A tyrosine on one of the target's helices lay in the middle of the site, with a lysine one turn away and aliphatic side chains further along. Beside this helix were short strands and loops carrying both aromatic and acidic residues. The target was the hydrogenase maturation protease of Clostridium thailandense, or possibly one domain of it, and the binder was a helical minibinder of 63 residues.

Target sequence: MNKKIIAVGNMVMCDDGIGIKIAEFLHYDFKLLGYDTIIIETNIENCMDKIEDSDFLIVVGSSYYDIEPGTINLTPLNEVNLDSLYFSQYILNLLELIKTSNKNVSGFLISVEASEFYFNPDLSYDLNSKLDTICKKLLNYISVINRLNLIS

Starting binder: MKLRTFEDFIAFMRANGFTDEEVEILIAFAEGNKGKFSDEEKALIKEYDAKFDEAFLAELSKQ

Modelled complex:
């Protein structure tokens, strides 16, 4: 079983880049936990040769529920509604490609609630001010997931 | 316990003191609720987010 972190989003659309920003800060920490990190900014189809049958995936990207910005939600991949209006389009496109492949994967979506979505190559002030806390929480969540799966 | 599947996720939440009602709210959230959350719903999400974070921190401290 191979473990992979897949960070998706549009880096020029403000908080839609949050997943990739997190991966840029944490990819060495993820590697220490046994995760290879894949960053997908534009061409989602390029990642499909990097996803293997029986992989354990953690997908990281943005959400748009209009709740407190920076809220982190953990959703089992098989529970994500692919018709959702609340997840980044890059998340939904990736999950659709995985579903239509012959690859049987498991894992979680970790979504971070965006504050703003518009043309901006940087995070909003709100998410940028919370970035260290968001990264710490996300690393804690992945560490727990990793520990529980190794013990079993 | 593993944490790989939907059933594992539910078992984890219940082992950490989430009620059946709280689990159903979190599942409905994950399924994508259309429309705007009310102030009451936002307050519940905030409460459950804090409880969820505490459950993960407690699991880390079991070393």
């Amino acid at each position: 079983m191979n473990k992979k972190i897949i960070a998706v989003g549009n880096m020029v659309m403000c908080d839609d880049g949050i997943g990739i920003k997190i991966a840029e800060f944490l990819h060495y920490d993820f590697k220490l936990l046994g995760y290879d990190t894949i960053i997908i900014e534009t061409n989602i189809e390029n990642c499909m040769d990097k996803i293997e049958d029986s992989d354990f995936l953690i997908v990281v990207g943005s959400s748009y529920y209009d709740i407190e910005p920076g809220t982190i939600n953990l959703t089992p991949l098989n529970e994500v509604n692919l018709d959702s209006l609340y997840f980044s389009q890059y998340i939904l496109n990736l999950l659709e490609l995985i579903k239509t492949s012959n690859k049987n994967v498991s894992g979680f979506l970790i979504s971070v609630e965006a504050s703003e979505f518009y043309f901006n190559p940087d995070l909003s002030y709100d998410l940028n001010s919370k970035l260290d806390t968001i990264c710490k929480k996300l690393l804690n969540y992945i560490s727990v997931i990793n520990r529980l799966n190794l013990i079993s | 316990m593993k944490l790989r599947t939907f059933e594992d996720f539910i078992a984890f939440m219940r082992a950490n003191g989430f009620t059946d009602e709280e689990v159903e709210i979190l599942i409905a959230f994950a399924e994508g609720n259309k429309g705007k959350f009310s102030d009451e719903e936002k307050a519940l999400i905030k409460e459950y987010d804090a409880k969820f974070d505490e459950a993960f921190l407690a699991e880390l401290s079991k070393q």

All structures and all shifts in binding were computed, not measured. Each candidate was made from, and compared with, the best design so far, called the template.

The first candidate combined A30N and E31I in the binder's second helix. Ala30 had only brushed the target around Asn73 and Thr75, while the backbone of Glu31 had hydrogen-bonded to the target's Asn81. Predicted engagement of the target persisted essentially unchanged, and the template stayed. Asn30 formed hydrogen bonds with the target's Leu74 and Thr75, and Ile31 lay against its Glu79. The binder's Lys34 lost its bond to the target's Tyr86, which may have offset these gains.

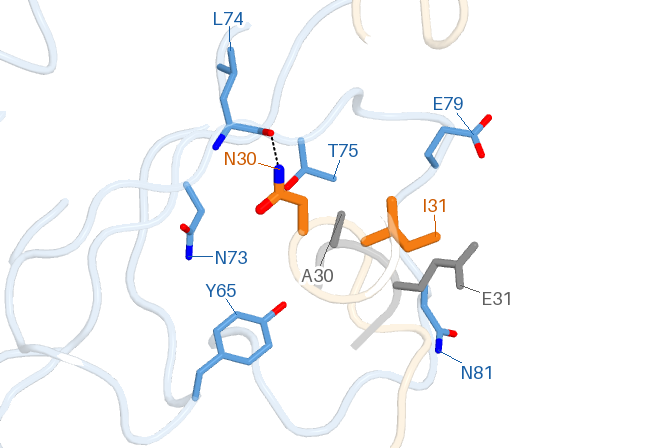
A30N and E31I near the target's Leu74, Thr75, Glu79 and Asn81, with old side chains in gray, new ones in orange and target residues in blue. In every panel, a dashed line is a polar contact in that particular model; the text goes by what most predictions agree on, which may be fewer bonds.

F9L changed a residue of the first helix that had rested on the target's Leu74, Pro76 and Phe108. The variant probably bound the target far better, and it became the template. Leu9 kept Leu74 and Pro76 but no longer reached Phe108. New hydrogen bonds joined the binder's Ala30, Gly32 and Tyr48 to the target's Asn81, Leu85 and Asn73, respectively. A smaller hydrophobic side chain may have let the rest of the binder settle closer.

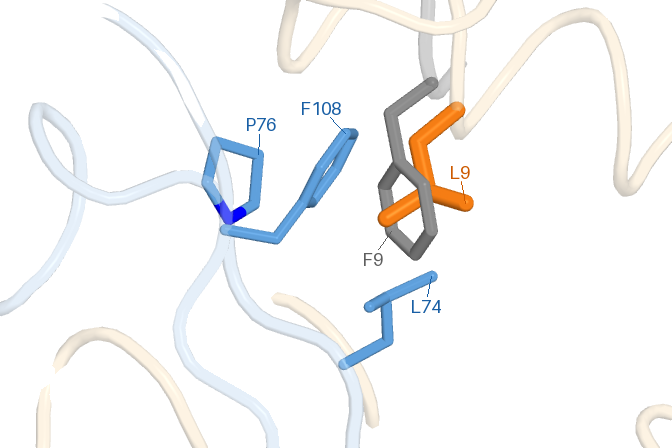
F9L beside the target's Leu74, Pro76 and Phe108.

I45V shortened a side chain in the third helix that had touched the target's Ile67. With the template as the baseline, the change kept predicted affinity about level and was not adopted. Val45 still met Ile67, so the extra carbon of isoleucine seemed dispensable.

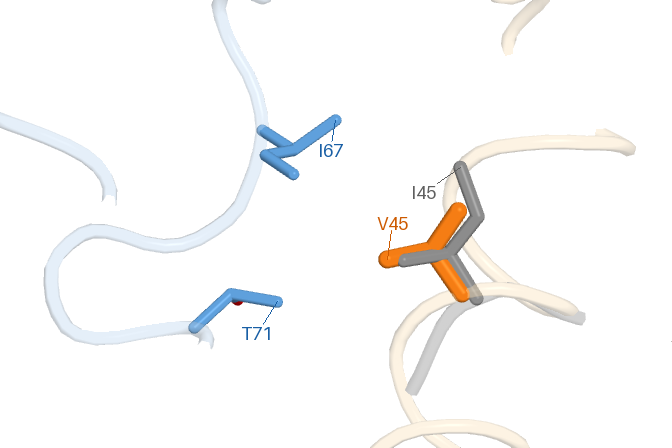
I45V with the target's Ile67 and Thr71.

The next candidate paired F29Y with D39P. Phe29, in the second helix, had lain against the target's Tyr65, Ile67 and Asn73, whereas Asp39, early in the third helix, had no lasting target contact. Modelled engagement waned, and both changes were set aside. Tyr29 added contact with the target's Thr71 and a backbone hydrogen bond to Asn73, and Pro39 stayed clear of the target. Elsewhere, the binder's Leu9 left the target's Leu74, and Asp53 lost a backbone bond to the target's Tyr141. Proline may have disturbed the helix, but the pairing did not show which change was responsible.

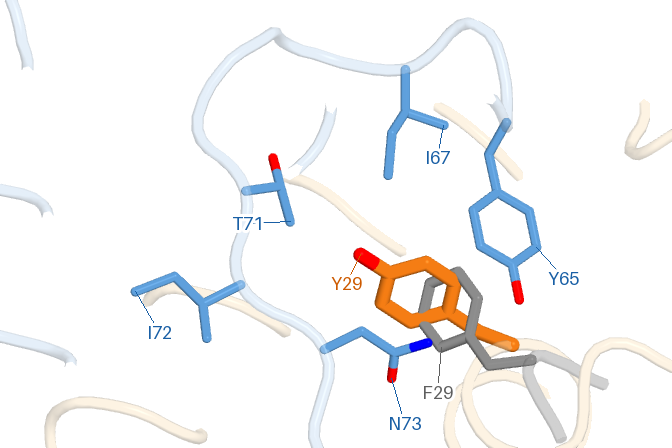
F29Y among the target's Tyr65, Ile67, Thr71, Ile72 and Asn73.

L3Y and D53H were made together. Leu3, in the binder's opening loop, had nestled against the target's Ile145 and Leu148, with a backbone bond to Asn149. Asp53, in the third helix, had met the target's Lys137 and Tyr141. This variant probably bound far worse and was dropped. It could not be placed reliably on the target, leaving no new contacts to interpret. Crowding by the tyrosine or the loss of an acid beside Lys137 could each have contributed.

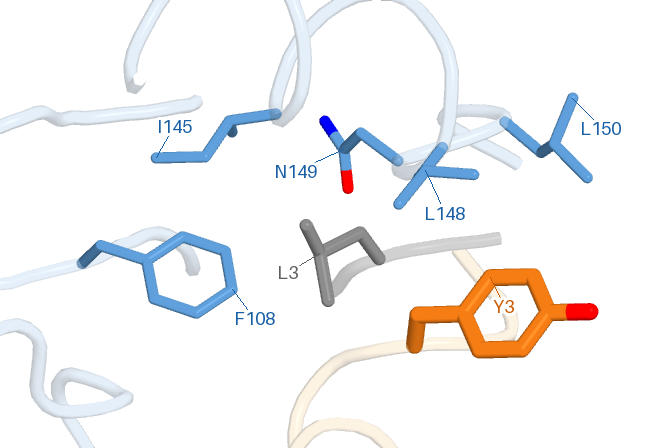
L3Y near the target's Phe108, Ile145, Leu148 and Asn149.

F56V replaced a ring in the third helix that had covered the target's Leu74, Tyr141 and Val144. Predicted affinity stayed near the template's, and Phe56 was retained. Val56 held on to Tyr141 and Val144 and picked up Asn140, while the binder's Phe52 made contact with Leu74. A smaller nonpolar residue apparently sufficed, perhaps because its neighbour covered the gap.

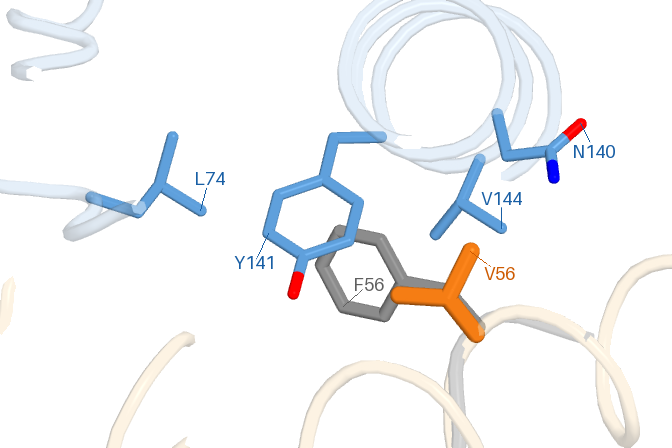
F56V with the target's Leu74, Asn140, Tyr141 and Val144.

D49S altered a third-helix residue that had touched the target's Thr71 and formed a salt bridge with its Lys137. Computed engagement intensified, and this candidate became the template. Ser49 only grazed Thr71, but the binder's Phe29 now reached that residue, and Phe6 gained contacts with the target's Thr75 and Glu79. A small, neutral side chain may have fitted better beside the strand, leaving Lys137 to pair with the binder's Asp53.

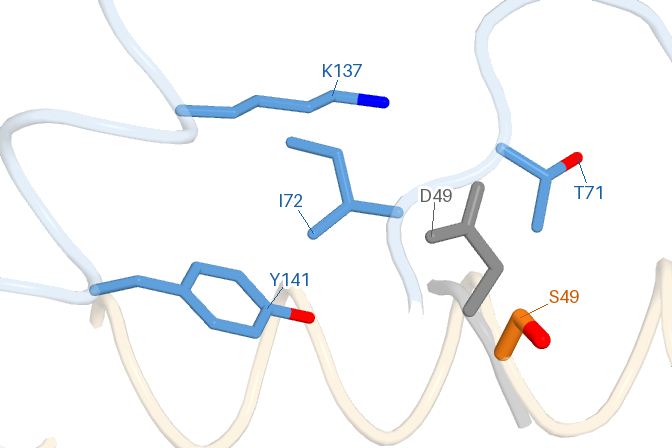
D49S with the target's Thr71, Ile72, Lys137 and Tyr141.

D53N swapped an acid for its amide. In the template, Asp53 had held a salt bridge with the target's Lys137 and a hydrogen bond to its Tyr141. The variant was predicted to bind far worse and was discarded. Asn53 still touched both residues but made neither polar interaction, and the binder's Gly35 lost its bond to the target's Tyr86. Since asparagine is nearly the same shape as aspartate, the negative charge was probably what mattered.

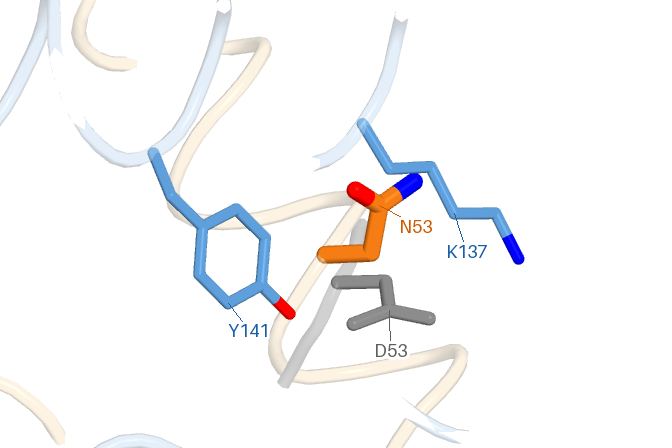
D53N facing the target's Lys137 and Tyr141.

F29Y returned, this time with F52L. Phe29 had spanned the target's Tyr65, Ile67, Thr71 and Asn73, and Phe52, in the third helix, had leaned on its Leu74 and Tyr141. Relative to the template, the pair raised predicted affinity, and both changes were carried forward. Tyr29 extended its reach to the target's Ile72, Leu52 hardly met Tyr141, and the binder's Asp53 regained a backbone bond to that tyrosine. Less bulk at position 52 may have made room for closer seating. Neither change could be credited alone, particularly as F29Y had fared worse with another partner on an earlier template.

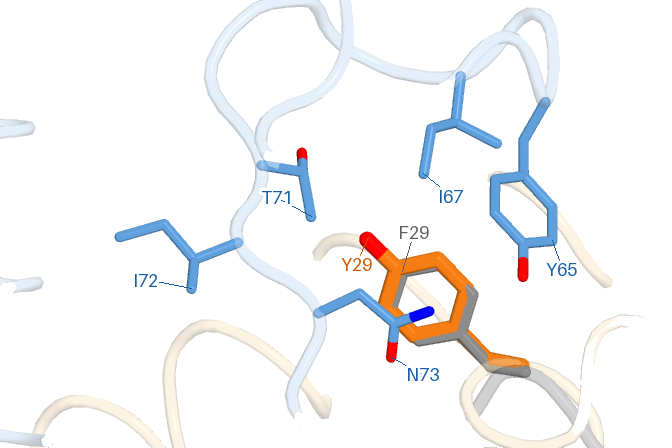
F29Y against the target's Tyr65, Ile67, Thr71, Ile72 and Asn73.

F56N put a polar side chain where Phe56 had rested on the target's Leu74, Tyr141 and Val144. Predicted engagement waned sharply, and the template stood. The modelling yielded no trustworthy arrangement of the complex. Valine had been tolerated here on an earlier template, so the likelier problem was polarity rather than size: an amide is costly to bury against a largely hydrophobic patch.

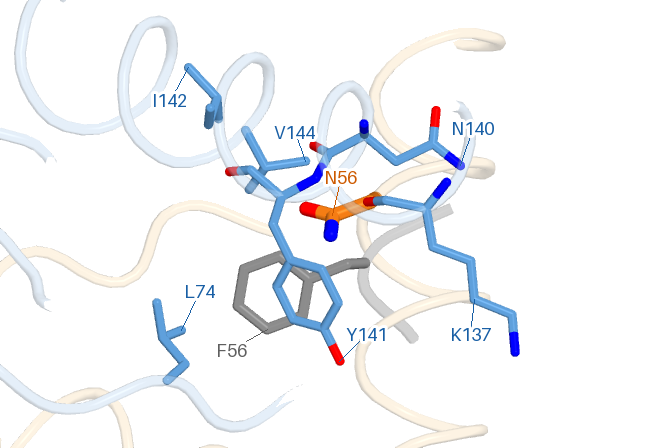
F56N laid onto the template's pose, with the target's Leu74, Tyr141 and Val144.

L57E added a charge to the third helix, where Leu57 had only skimmed the target's Asn140. The variant probably bound about equally and was not kept. Glu57 formed a salt bridge with the target's Lys136, while the binder's Lys42 lost its hydrogen bond to the backbone of the target's Asp66. An ion pair at the rim may have been worth little in competition with water.

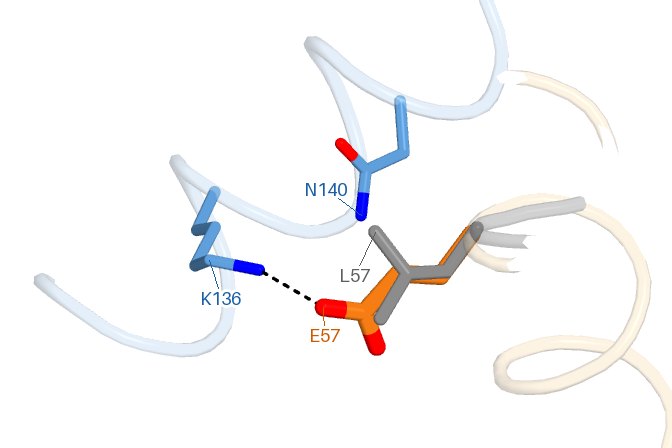
L57E with the target's Lys136 and Asn140.

E7D shortened an acid in the first helix that had made no persistent contact with the target. Computed affinity remained at the template's level, so Glu7 stayed. Asp7 was likewise out of contact, as might be expected of a conservative change away from the interface.

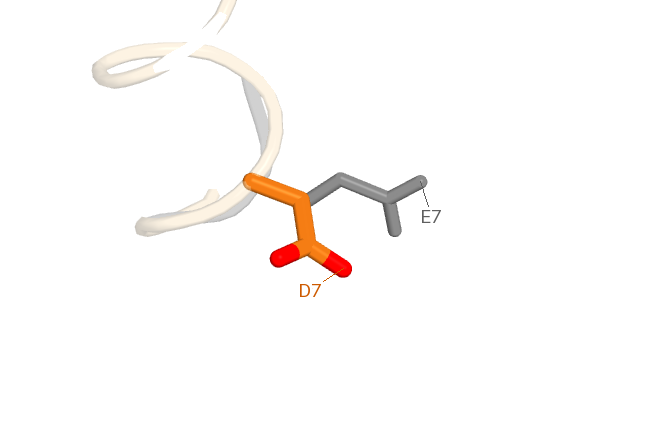
E7D, with no target residue near enough to be drawn.

K34N fell in the loop after the second helix, where the backbone of Lys34 had hydrogen-bonded to the target's Tyr86. Engagement was predicted to persist much as before, and the template was unchanged. Asn34 bonded instead to the backbone of the target's Asp83 and Leu85 and lay against Ser84 and Leu85. One polar attachment to this target loop seemed to substitute for another.

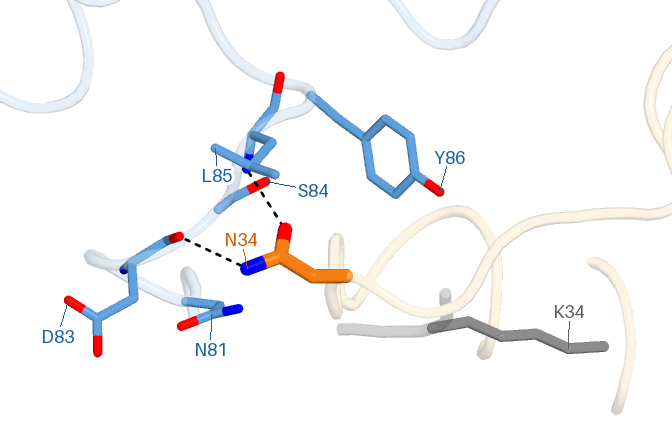
K34N with the old binder laid onto the new pose, beside the target's Asp83, Ser84, Leu85 and Tyr86.

Another candidate combined K34A with L57E, changing the residue bonded to the target's Tyr86 and the one that skimmed its Asn140. It probably bound far worse and was rejected. Ala34 had no stable target contact, and Glu57 merely brushed Asn140, without its salt bridge. The binder's Phe6 also lost its hold on the target's Thr75 and Glu79. Because L57E alone had been neutral, suspicion fell on K34A or the combination. Alanine could not offer the substitute bonds that asparagine had, which may have let the binder shift.

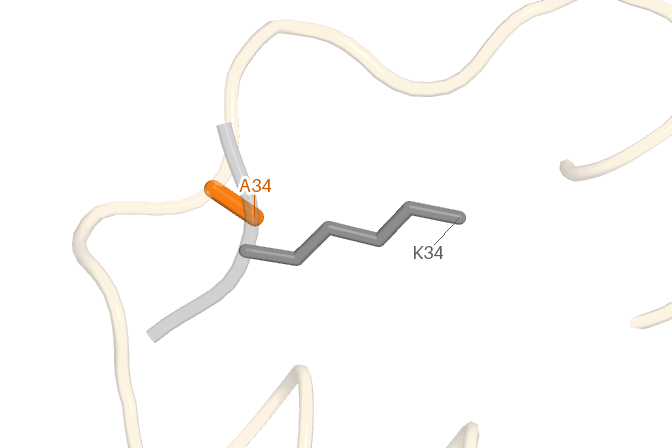
K34A, with no target residue close enough to appear.

K2T changed the binder's opening loop, where Lys2 had touched the target's last residue, Ser152. Against the template, it left predicted affinity about the same and was not taken up. Thr2 made only glancing contact with the target's Leu148 and Asn149, suggesting that this meeting of chain ends contributed little.

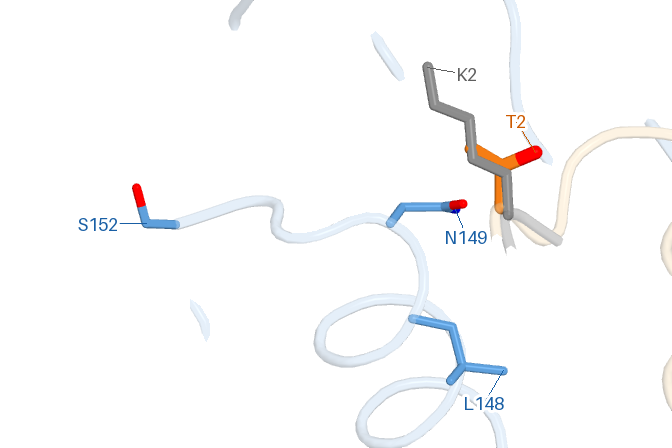
K2T near the target's Leu148, Asn149 and Ser152.

A30Y placed a large ring in the second helix, where the backbone of Ala30 had bonded to the target's Thr75. Modelled engagement held roughly steady, and Ala30 remained. Tyr30 kept that bond and lay along the target's Asn73 and Leu74, but the binder's Tyr29 lost the target's Ile72, and Gly32 lost its bond to the target's Ser84. The ring appeared to gain contact at its neighbours' expense.

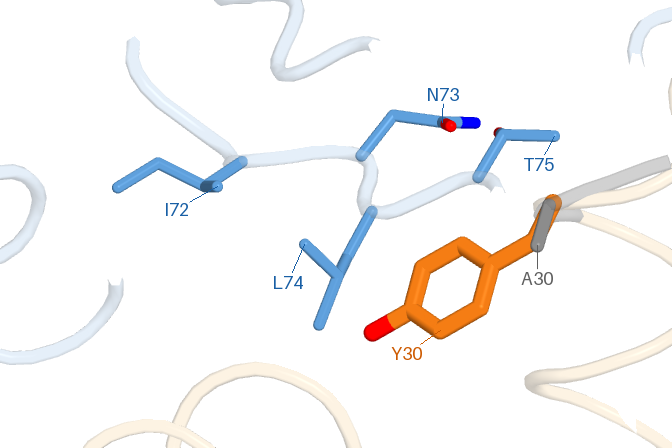
A30Y along the target's Ile72, Asn73, Leu74 and Thr75.

K2T was then combined with F37H. Lys2 had touched the target's Ser152, and Phe37, in the loop before the third helix, had rested on its Tyr65. The variant was expected to bind far worse and was abandoned. Thr2 met Ser152, and His37 touched both Tyr65 and Tyr86 of the target. However, the binder's Tyr29 lost its backbone bond to Tyr65, and Phe6 lost contacts with the target's Thr75 and Glu79. K2T alone had been neutral, which implicated F37H or the pairing. The more polar ring may have suited this aromatic corner less well.

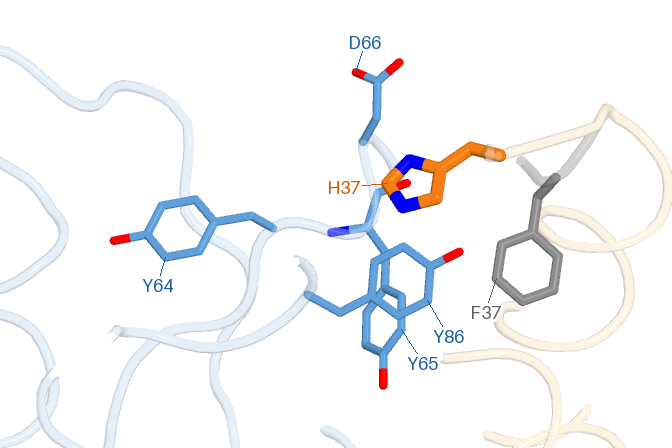
F37H with the target's Tyr64, Tyr65, Asp66 and Tyr86.

R4Q removed a charge from the opening loop, where Arg4 had loosely approached the target's Pro76, Glu79, Phe108 and Asn149, among others. Predicted affinity stayed close to the template's, and Arg4 was kept. Gln4 made similarly faint contact with Pro76, Phe108 and Asn149, so the charge seemed unimportant.

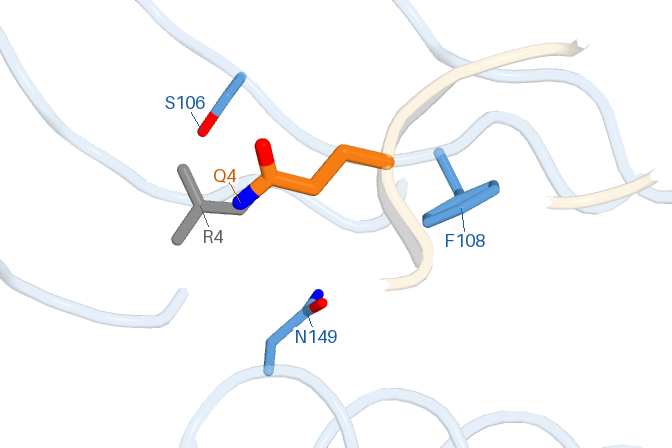
R4Q near the target's Ser106, Phe108 and Asn149.

The best design overall was the template carrying F9L, F29Y, D49S and F52L. It was predicted to bind far better than the starting binder, with a confidently modelled interface.

Final binder: MKLRTFEDLIAFMRANGFTDEEVEILIAYAEGNKGKFSDEEKALIKEYSAKLDEAFLAELSKQ

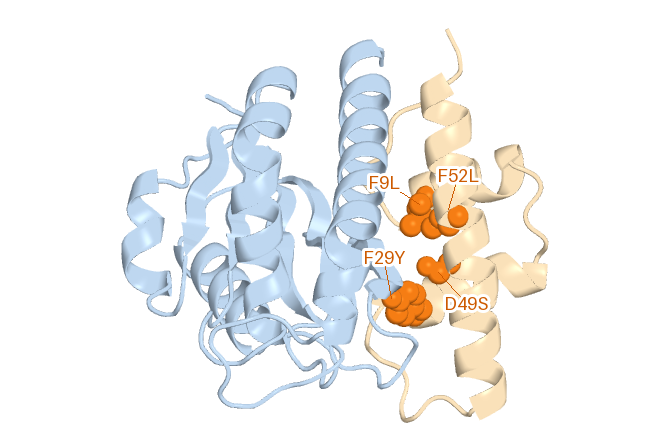
The whole final complex, with the target in pale blue, the binder in pale orange and the side chains that differ from the start as orange spheres.

Along the target's helix, the predictions favored an acid at binder position 53, facing Lys137 and Tyr141, and a nonpolar residue at 56, over Leu74, Tyr141 and Val144. The binder's Leu3, Phe12 and Leu60 extended this hydrophobic cover over the target's Val144 and Leu148. Near the target's strands, they favored less bulk: leucine at binder position 9, and serine at 49, which in the final model hydrogen-bonded to the backbone of the target's Ile72. Tyrosine at 29, spread from the target's Tyr65 to Asn73, was favored together with leucine at 52.

At the target's loops, the preferred designs kept the binder's Phe37 against Tyr65 and a polar residue at binder position 34, attached to the stretch from Asp83 to Tyr86. The binder's Lys42 and Lys46 paired with the target's Asp66 and Glu68, though neither was varied. The substitutions tried singly at binder positions 2, 4, 7, 30, 45 and 57 made little predicted difference, even when they added contacts. The predictions argued most clearly against neutralizing position 53 or making 56 polar and, from paired changes only, against alanine at 34 and histidine at 37.